Scientist: The target is an endolysin, with this sequence: MARIDIASAGGRNRVAFLDTIAVSEIGGTLLAKSDDGYNVLVGSTPARPLLFTSYAAHPNVLNRQISVPSTAAGRYQILARWWRIYQAQMKLPDFGPVSQDRYALRQLREHGALPLIDAGRFCEAVAKVSNVWASLPGAGYGQHENKMEHLLATYVLAGGEVTA

The starting design is a 79-residue minibinder: QSLPELRIDPGATAAQNVIRIAHALHAEDRALGGTGELAEASRRALRQLLADLARIHPEPEDVEFVESVIARIRQRYLR

Folding the sequences together gives this model.
């Protein structure tokens, strides 16, 4: 579960959506084998977790052993390049769990997903941020129907409300 | 459908059945104020639904999803 409290996040739906992104990006098994995804490096698998040990800064570890080299780290698989920009803009004190949650919420806001999440318009919100998190189904609503159903189930079990 | 009335569909996949369970849980949880506390009959039905679901082998691509959802259901609603 996301570590930012519900009031600070701006509502229960937002926290449930963060949990849904984490399940989509990390997977439930790896979330359970890590610090709930917050210490996960890109390239991790359930069989071989790659975990960092300090939240003082983004780890900035480039993994070249995967098809696309990446510095993605943490619960929302945050790139070192984007982290540097947003940490400065938002004055985030570290790369701790709450700082990672705030970064993810900022991405949701900038892409117009927060009003949709608050209104319980889950599928539309996912489409708004599918270019931010590659594991999310793209804008082609019907092309990823089975994946979207899995995400919706995850979201409602995390306490998210759906209106349509 | 309410949890006591819900039945596993043996013609559906494990993923489809666990999604049906997740929606029934959400509807009851919402009706009871979102606390995760189910009525006793619903908790009993949920345990039976999960036992029946275990008889359906998930498709390989669905294994992690199905196992993850069952673990979350147990954590939130059972015990």
């Amino acid at each position: 579960m996301a570590r930012i409290d519900i009031a600070s996040a701006g509502g229960r739906n937002r926290v449930a959506f963060l949990d849904t992104i984490a399940v989509s990006e990390i997977g439930g098994t790896l979330l359970a084998k890590s610090d709930d995804g917050y210490n996960v490096l890109v390239g991790s698998t359930p069989a071989r977790p790659l975990l960092f040990t300090s939240y003082a800064a983004h780890p900035n570890v480039l993994n070249r052993q995967i098809s696309v080299p990446s510095t993605a780290a943490g619960r929302y698989q945050i790139l070192a390049r984007w982290w540097r920009i947003y940490q400065a803009q938002m004055k985030l004190p570290d790369f701790g769990p709450v700082s990672q949650d705030r970064y993810a919420l900022r991405q949701l806001r900038e892409h117009g997903a927060l009003p949709l999440i608050d209104a319980g318009r889950f599928c539309e919100a996912v489409a708004k941020v599918s270019n931010v998190w590659a594991s999310l189904p793209g804008a082609g609503y019907g092309q990823h129907e089975n994946k979207m159903e899995h995400l919706l189930a995850t979201y409602v079990l995390a306490g998210g409300e759906v209106t349509a | 459908q309410s949890l006591p009335e819900l039945r596993i569909d043996p013609g559906a996949t494990a993923a489809q059945n666990v999604i049906r369970i997740a929606h029934a849980l959400h509807a009851e949880d919402r009706a009871l104020g979102g606390t995760g506390e189910l009525a006793e009959a619903s908790r009993r039905a949920l345990r039976q639904l999960l036992a029946d679901l275990a008889r359906i082998h998930p498709e390989p691509e669905d294994v992690e999803f199905v196992e993850s959802v069952i673990a979350r259901i147990r954590q939130r609603y059972l015990r």

Where do they meet?

Colleague: Binder helix 1 lies against target Glu149, Leu152, Val156, Leu157 and Glu161, while binder helix 3 meets target Gly28, His150 and Leu157. All structures and binding outcomes here are computed predictions, not measurements.

Scientist: In the first round, are H26N, R72M and Q75R an improvement to the binder?

Colleague: Yes, a large predicted improvement, so this becomes the parent sequence. In helix 1, binder Asn26 adds hydrogen bonds to the target backbone at Val156 and Gly160. In helix 3, binder Met72 replaces a scarcely engaged arginine and rests on target Thr154 and Leu157, while binder Arg75 gains a salt bridge to target Asp36. No single change can take the credit.

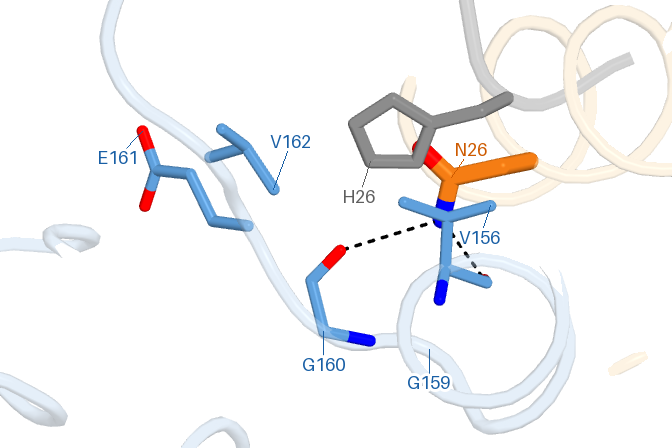
H26N near target Val156 and Gly160, with the old side chain gray, the new one orange and target residues blue. The close-ups each come from a single predicted structure, whose polar contacts are dashed; the discussion ignores those that don't recur across predictions.

Scientist: Do R30N, G34Y and R75L give the target a stronger partner?

Colleague: No, an equivalent one is predicted, so the parent stays. Binder loop residue Tyr34 settles against target Arg12, Ala158 and Gly159, but the other changes remove salt bridges to target Glu161 and Asp36. Gains and losses may cancel.

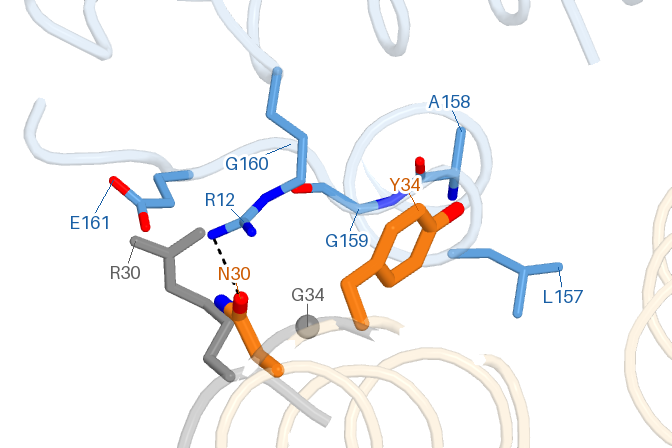
G34Y and R30N near target Arg12, Ala158, Gly159 and Glu161.

Scientist: Is E67Q with M72S an upgrade?

Colleague: No, a severe predicted downgrade, with no reliable placement of the binder. Serine may be too short to replace methionine against target Thr154 and Leu157, though E67Q, at the interface's fringe, could contribute.

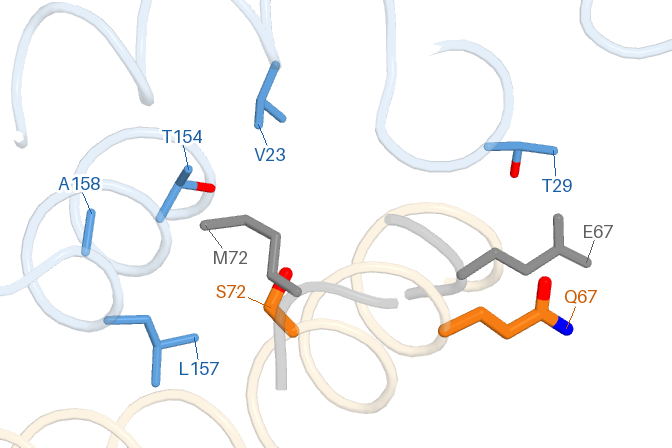
M72S and E67Q with target Thr29, Thr154 and Leu157.

Scientist: If built, would a variant with I19W and F65Y beat the parent sequence?

Colleague: Probably not; it is expected to fall short. Binder Trp19 keeps target Ala153 but trades target Glu149 for Leu152, and binder Tyr65 still meets target His150. The extra bulk or hydroxyl may fit poorly against this helix.

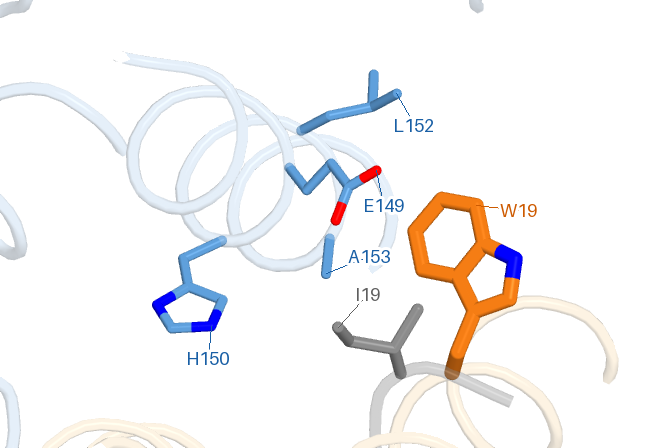
I19W near target Glu149, Leu152 and Ala153.

Scientist: With G36H and R74E, would the binder lose grip?

Colleague: No, its predicted grip tightens greatly, making this the new parent sequence. Binder His36 reaches from a loop to target Met1, where glycine had no lasting contact. Binder Ala15, Val18 and Ala22 also gain packing. Position 74 in helix 3 stays off the target but could act through charge, so either change may matter.

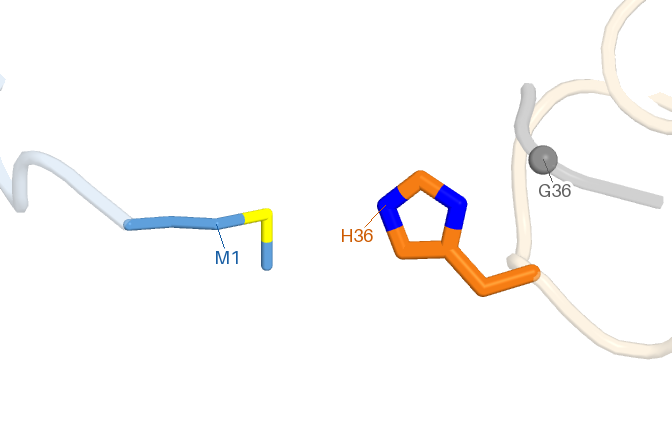
G36H near target Met1.

Scientist: Is complex formation favored or disfavored by A22R and R76M?

Colleague: Strongly disfavored in the prediction, which finds no dependable bound arrangement. Arginine probably crowds the spot where binder Ala22 meets target Val156 and Leu157, and methionine cannot reproduce binder Arg76's salt bridge to target Asp19.

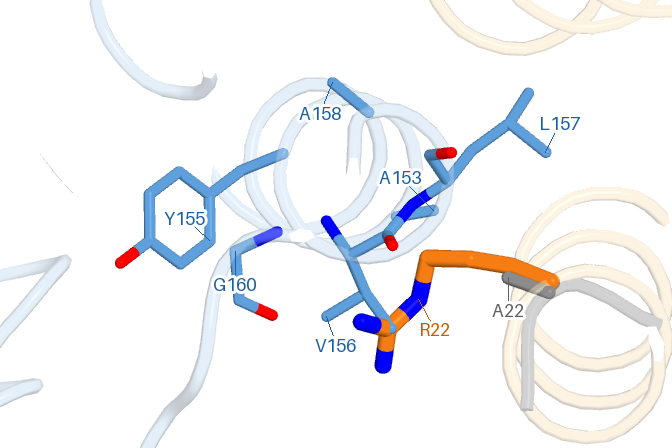
A22R overlaid on the parent's pose, near target Val156 and Leu157.

Scientist: Are E61L and V69L an improvement?

Colleague: No, a predicted step backward. Binder position 61 still only grazes target His150, and position 69 still rests on target Leu157. Binder Arg75 loses a hydrogen bond, but the contacts offer no clear explanation.

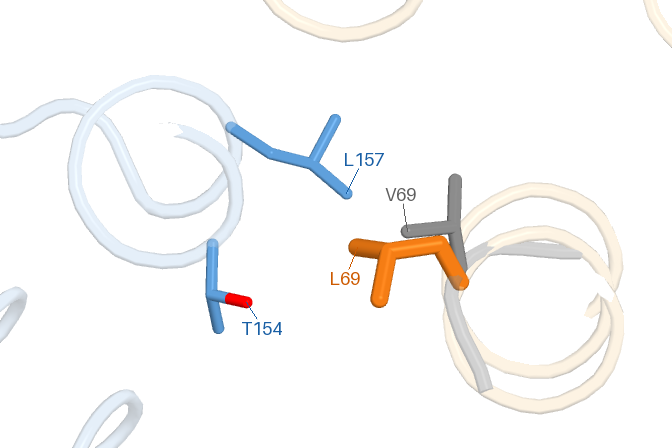
V69L near target Thr154 and Leu157.

Scientist: Do R30V, S68N and M72Y make a stronger partner?

Colleague: No, a weaker one, as modelled. Binder Asn68 and Tyr72 preserve their predecessors' contacts, but Val30 gives up arginine's hold on target Arg12 and Gly159. The salt bridge to target Asp19 also disappears, and these losses may explain the decline.

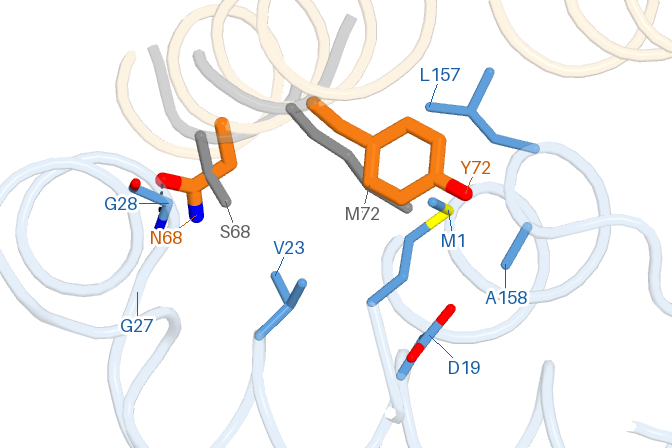
S68N and M72Y near target Gly28, Leu157 and Ala158.

Scientist: Is N26H with S68D an upgrade?

Colleague: More of a sidegrade, by prediction. Binder position 26 moves its hydrogen bond from the backbone of target Val156 to that of Leu157. Binder Asp68 keeps serine's bond to target Gly28 and adds packing, without evident benefit.

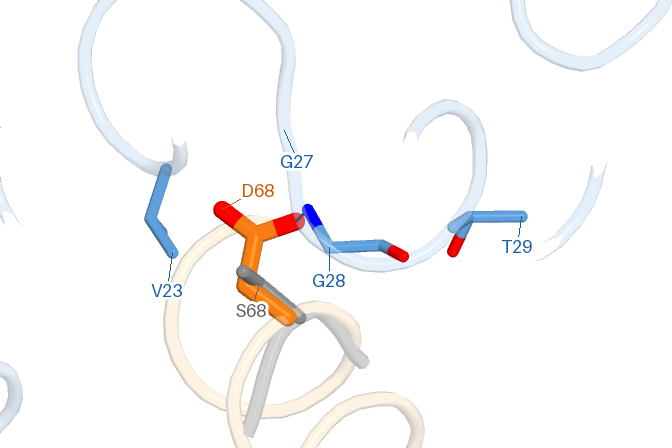
S68D near target Val23, Gly27 and Gly28.

Scientist: Would I19H with F65M beat the parent sequence?

Colleague: Probably not; it is predicted to fall far short. Both binder positions stop covering target Ala153, although binder Met65 retains target His150. That small nonpolar patch probably needs well-fitting hydrophobic neighbors.

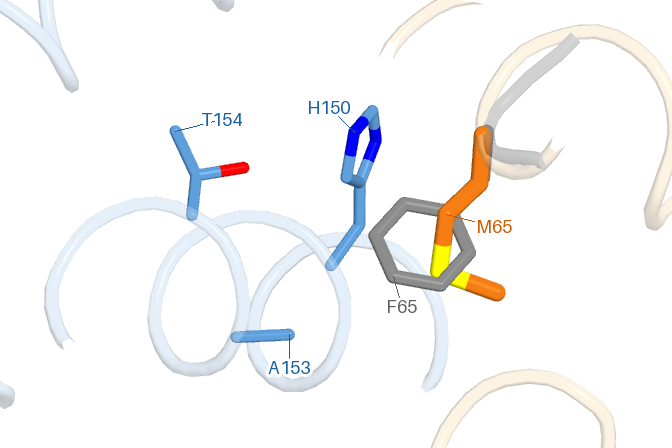
F65M near target His150 and Ala153.

Scientist: Would N26L and R75Q loosen the grip?

Colleague: No, the computed grip stays about the same. Binder Leu26 exchanges a hydrogen bond for packing against target Gly159. Binder Gln75 replaces the salt bridge to target Asp36 with a hydrogen bond, suggesting that charge is optional there.

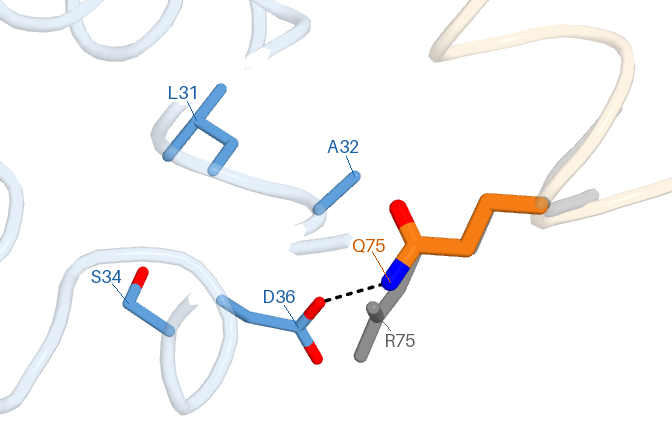
R75Q near target Ala32 and Asp36.

Scientist: Do V18F, R30T and D62I favor or disfavor the complex?

Colleague: They are predicted to disfavor it heavily. Binder Phe18 only brushes target Ala153, where valine sat closely, and binder Thr30 loses target Arg12 and Gly159. Either loss could matter, while binder position 62 remains peripheral.

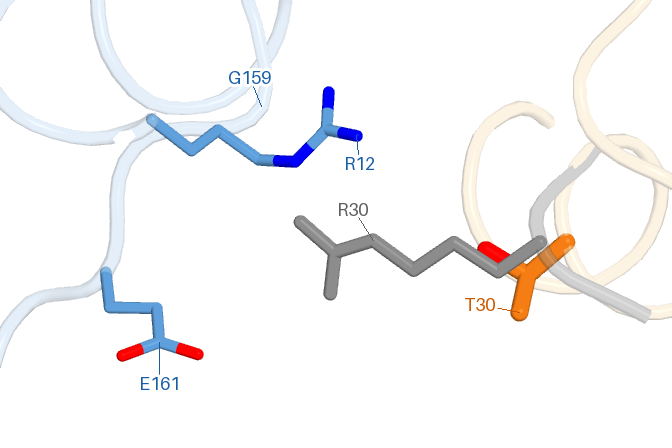
R30T near target Arg12 and Gly159.

Scientist: Are A22P and E61H an improvement?

Colleague: No, a large predicted step backward. Binder Pro22 still reaches target Leu157, but binder Ala15, Val18 and Phe65 lose contacts. Proline lacks a backbone hydrogen-bond donor and probably disturbs helix 1. Binder position 61 has little contact to lose.

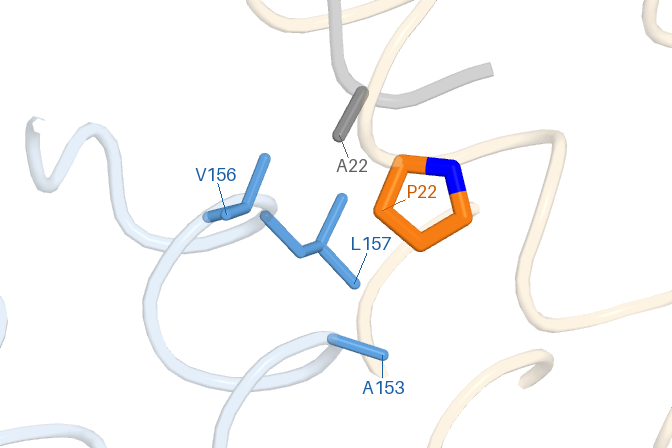
A22P near target Ala153, Val156 and Leu157.

Scientist: Do A15S and R75A make a stronger partner?

Colleague: No, a comparable one is expected. Binder Ser15 adds a hydrogen bond to the backbone of target Glu149, while binder Ala75 surrenders the bonds to target Ala32 and Asp36. Either these offset, or neither matters much.

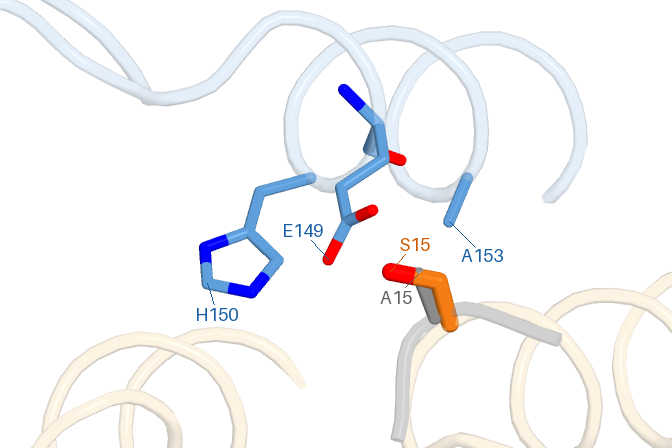
A15S near target Glu149.

Scientist: Are Q16E, H23R and R43K an upgrade?

Colleague: No, a predicted sidegrade. Binder Arg23 leans on target Val156, which histidine only skims. Binder positions 16 and 43, in helices 1 and 2, make no lasting target contact before or after.

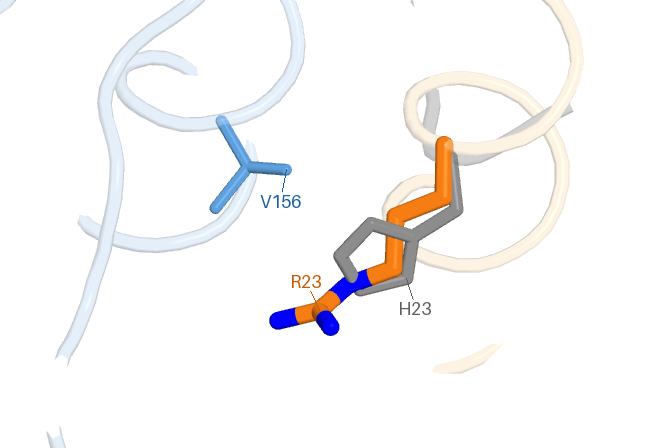
H23R near target Val156.

Scientist: Would A15H with R76Y beat the parent sequence?

Colleague: Probably not; its modelled binding falls far short. Binder His15 still meets target Glu149, and binder Tyr76 turns the salt bridge to target Asp19 into a hydrogen bond. The binder shifts, losing contacts from its Val18, Ser68 and Val69. Added bulk or lost charge may be responsible.

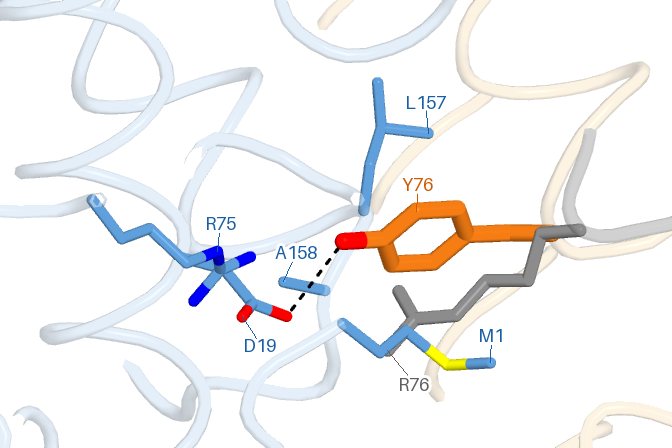
R76Y near target Met1, Asp19 and Ala158.

Scientist: Would M72R, R75Q and R76K cost the binder its grip?

Colleague: No, the predicted grip is about unchanged. Binder Arg72 leaves target Leu157 and Ala158 for target Val23, Gly28 and Leu31, and takes over position 75's salt bridge to target Asp36. That may compensate for binder Lys76 losing target Asp19.

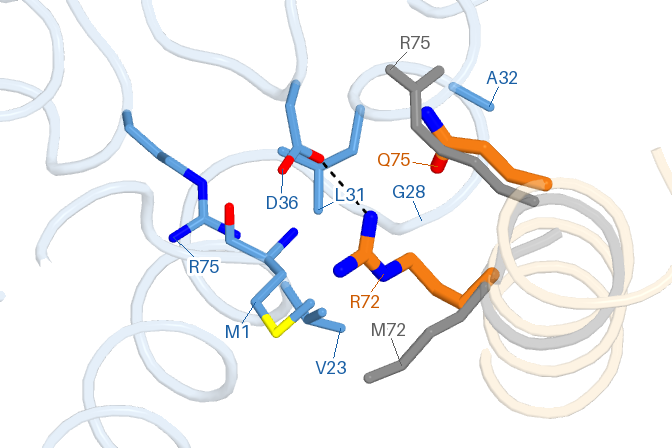
M72R and R75Q near target Val23, Leu31, Ala32 and Asp36.

Scientist: Which design is best overall?

Colleague: The parent sequence from round five, carrying H26N, G36H, R72M, R74E and Q75R. It is predicted to bind far better than the start, with a confidently modelled interface: QSLPELRIDPGATAAQNVIRIAHALNAEDRALGGTHELAEASRRALRQLLADLARIHPEPEDVEFVESVIAMIERRYLR

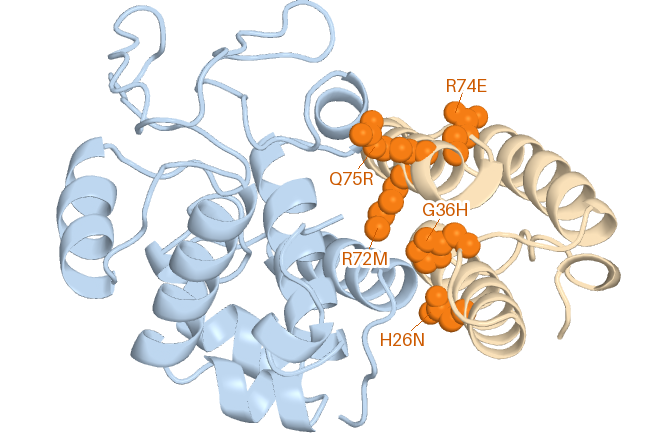
The final complex, with the target pale blue, the binder pale orange and side chains that differ from the start as orange spheres.

Scientist: What does this target want from a binder?

Colleague: The predictions favor a close hydrophobic fit around target Ala153, Val156 and Leu157, supplied by binder Val18, Ile19, a small Ala22, Phe65, Val69 and Ile73. Beside that core, they suggest a long side chain at binder position 72, a positive one at 76 near target Asp19, and a hydrogen-bonding one at 68. Binder His36 and Glu74 are worth keeping together, although the contact with target Met1 can vanish without evident cost. Binder positions 26 and 75 tolerate variety.

The predictions argue against arginine or proline at binder position 22, rings at 18 or 19, serine at 72, and valine or threonine at 30. Because every round combines changes, each of these single-position preferences remains an inference.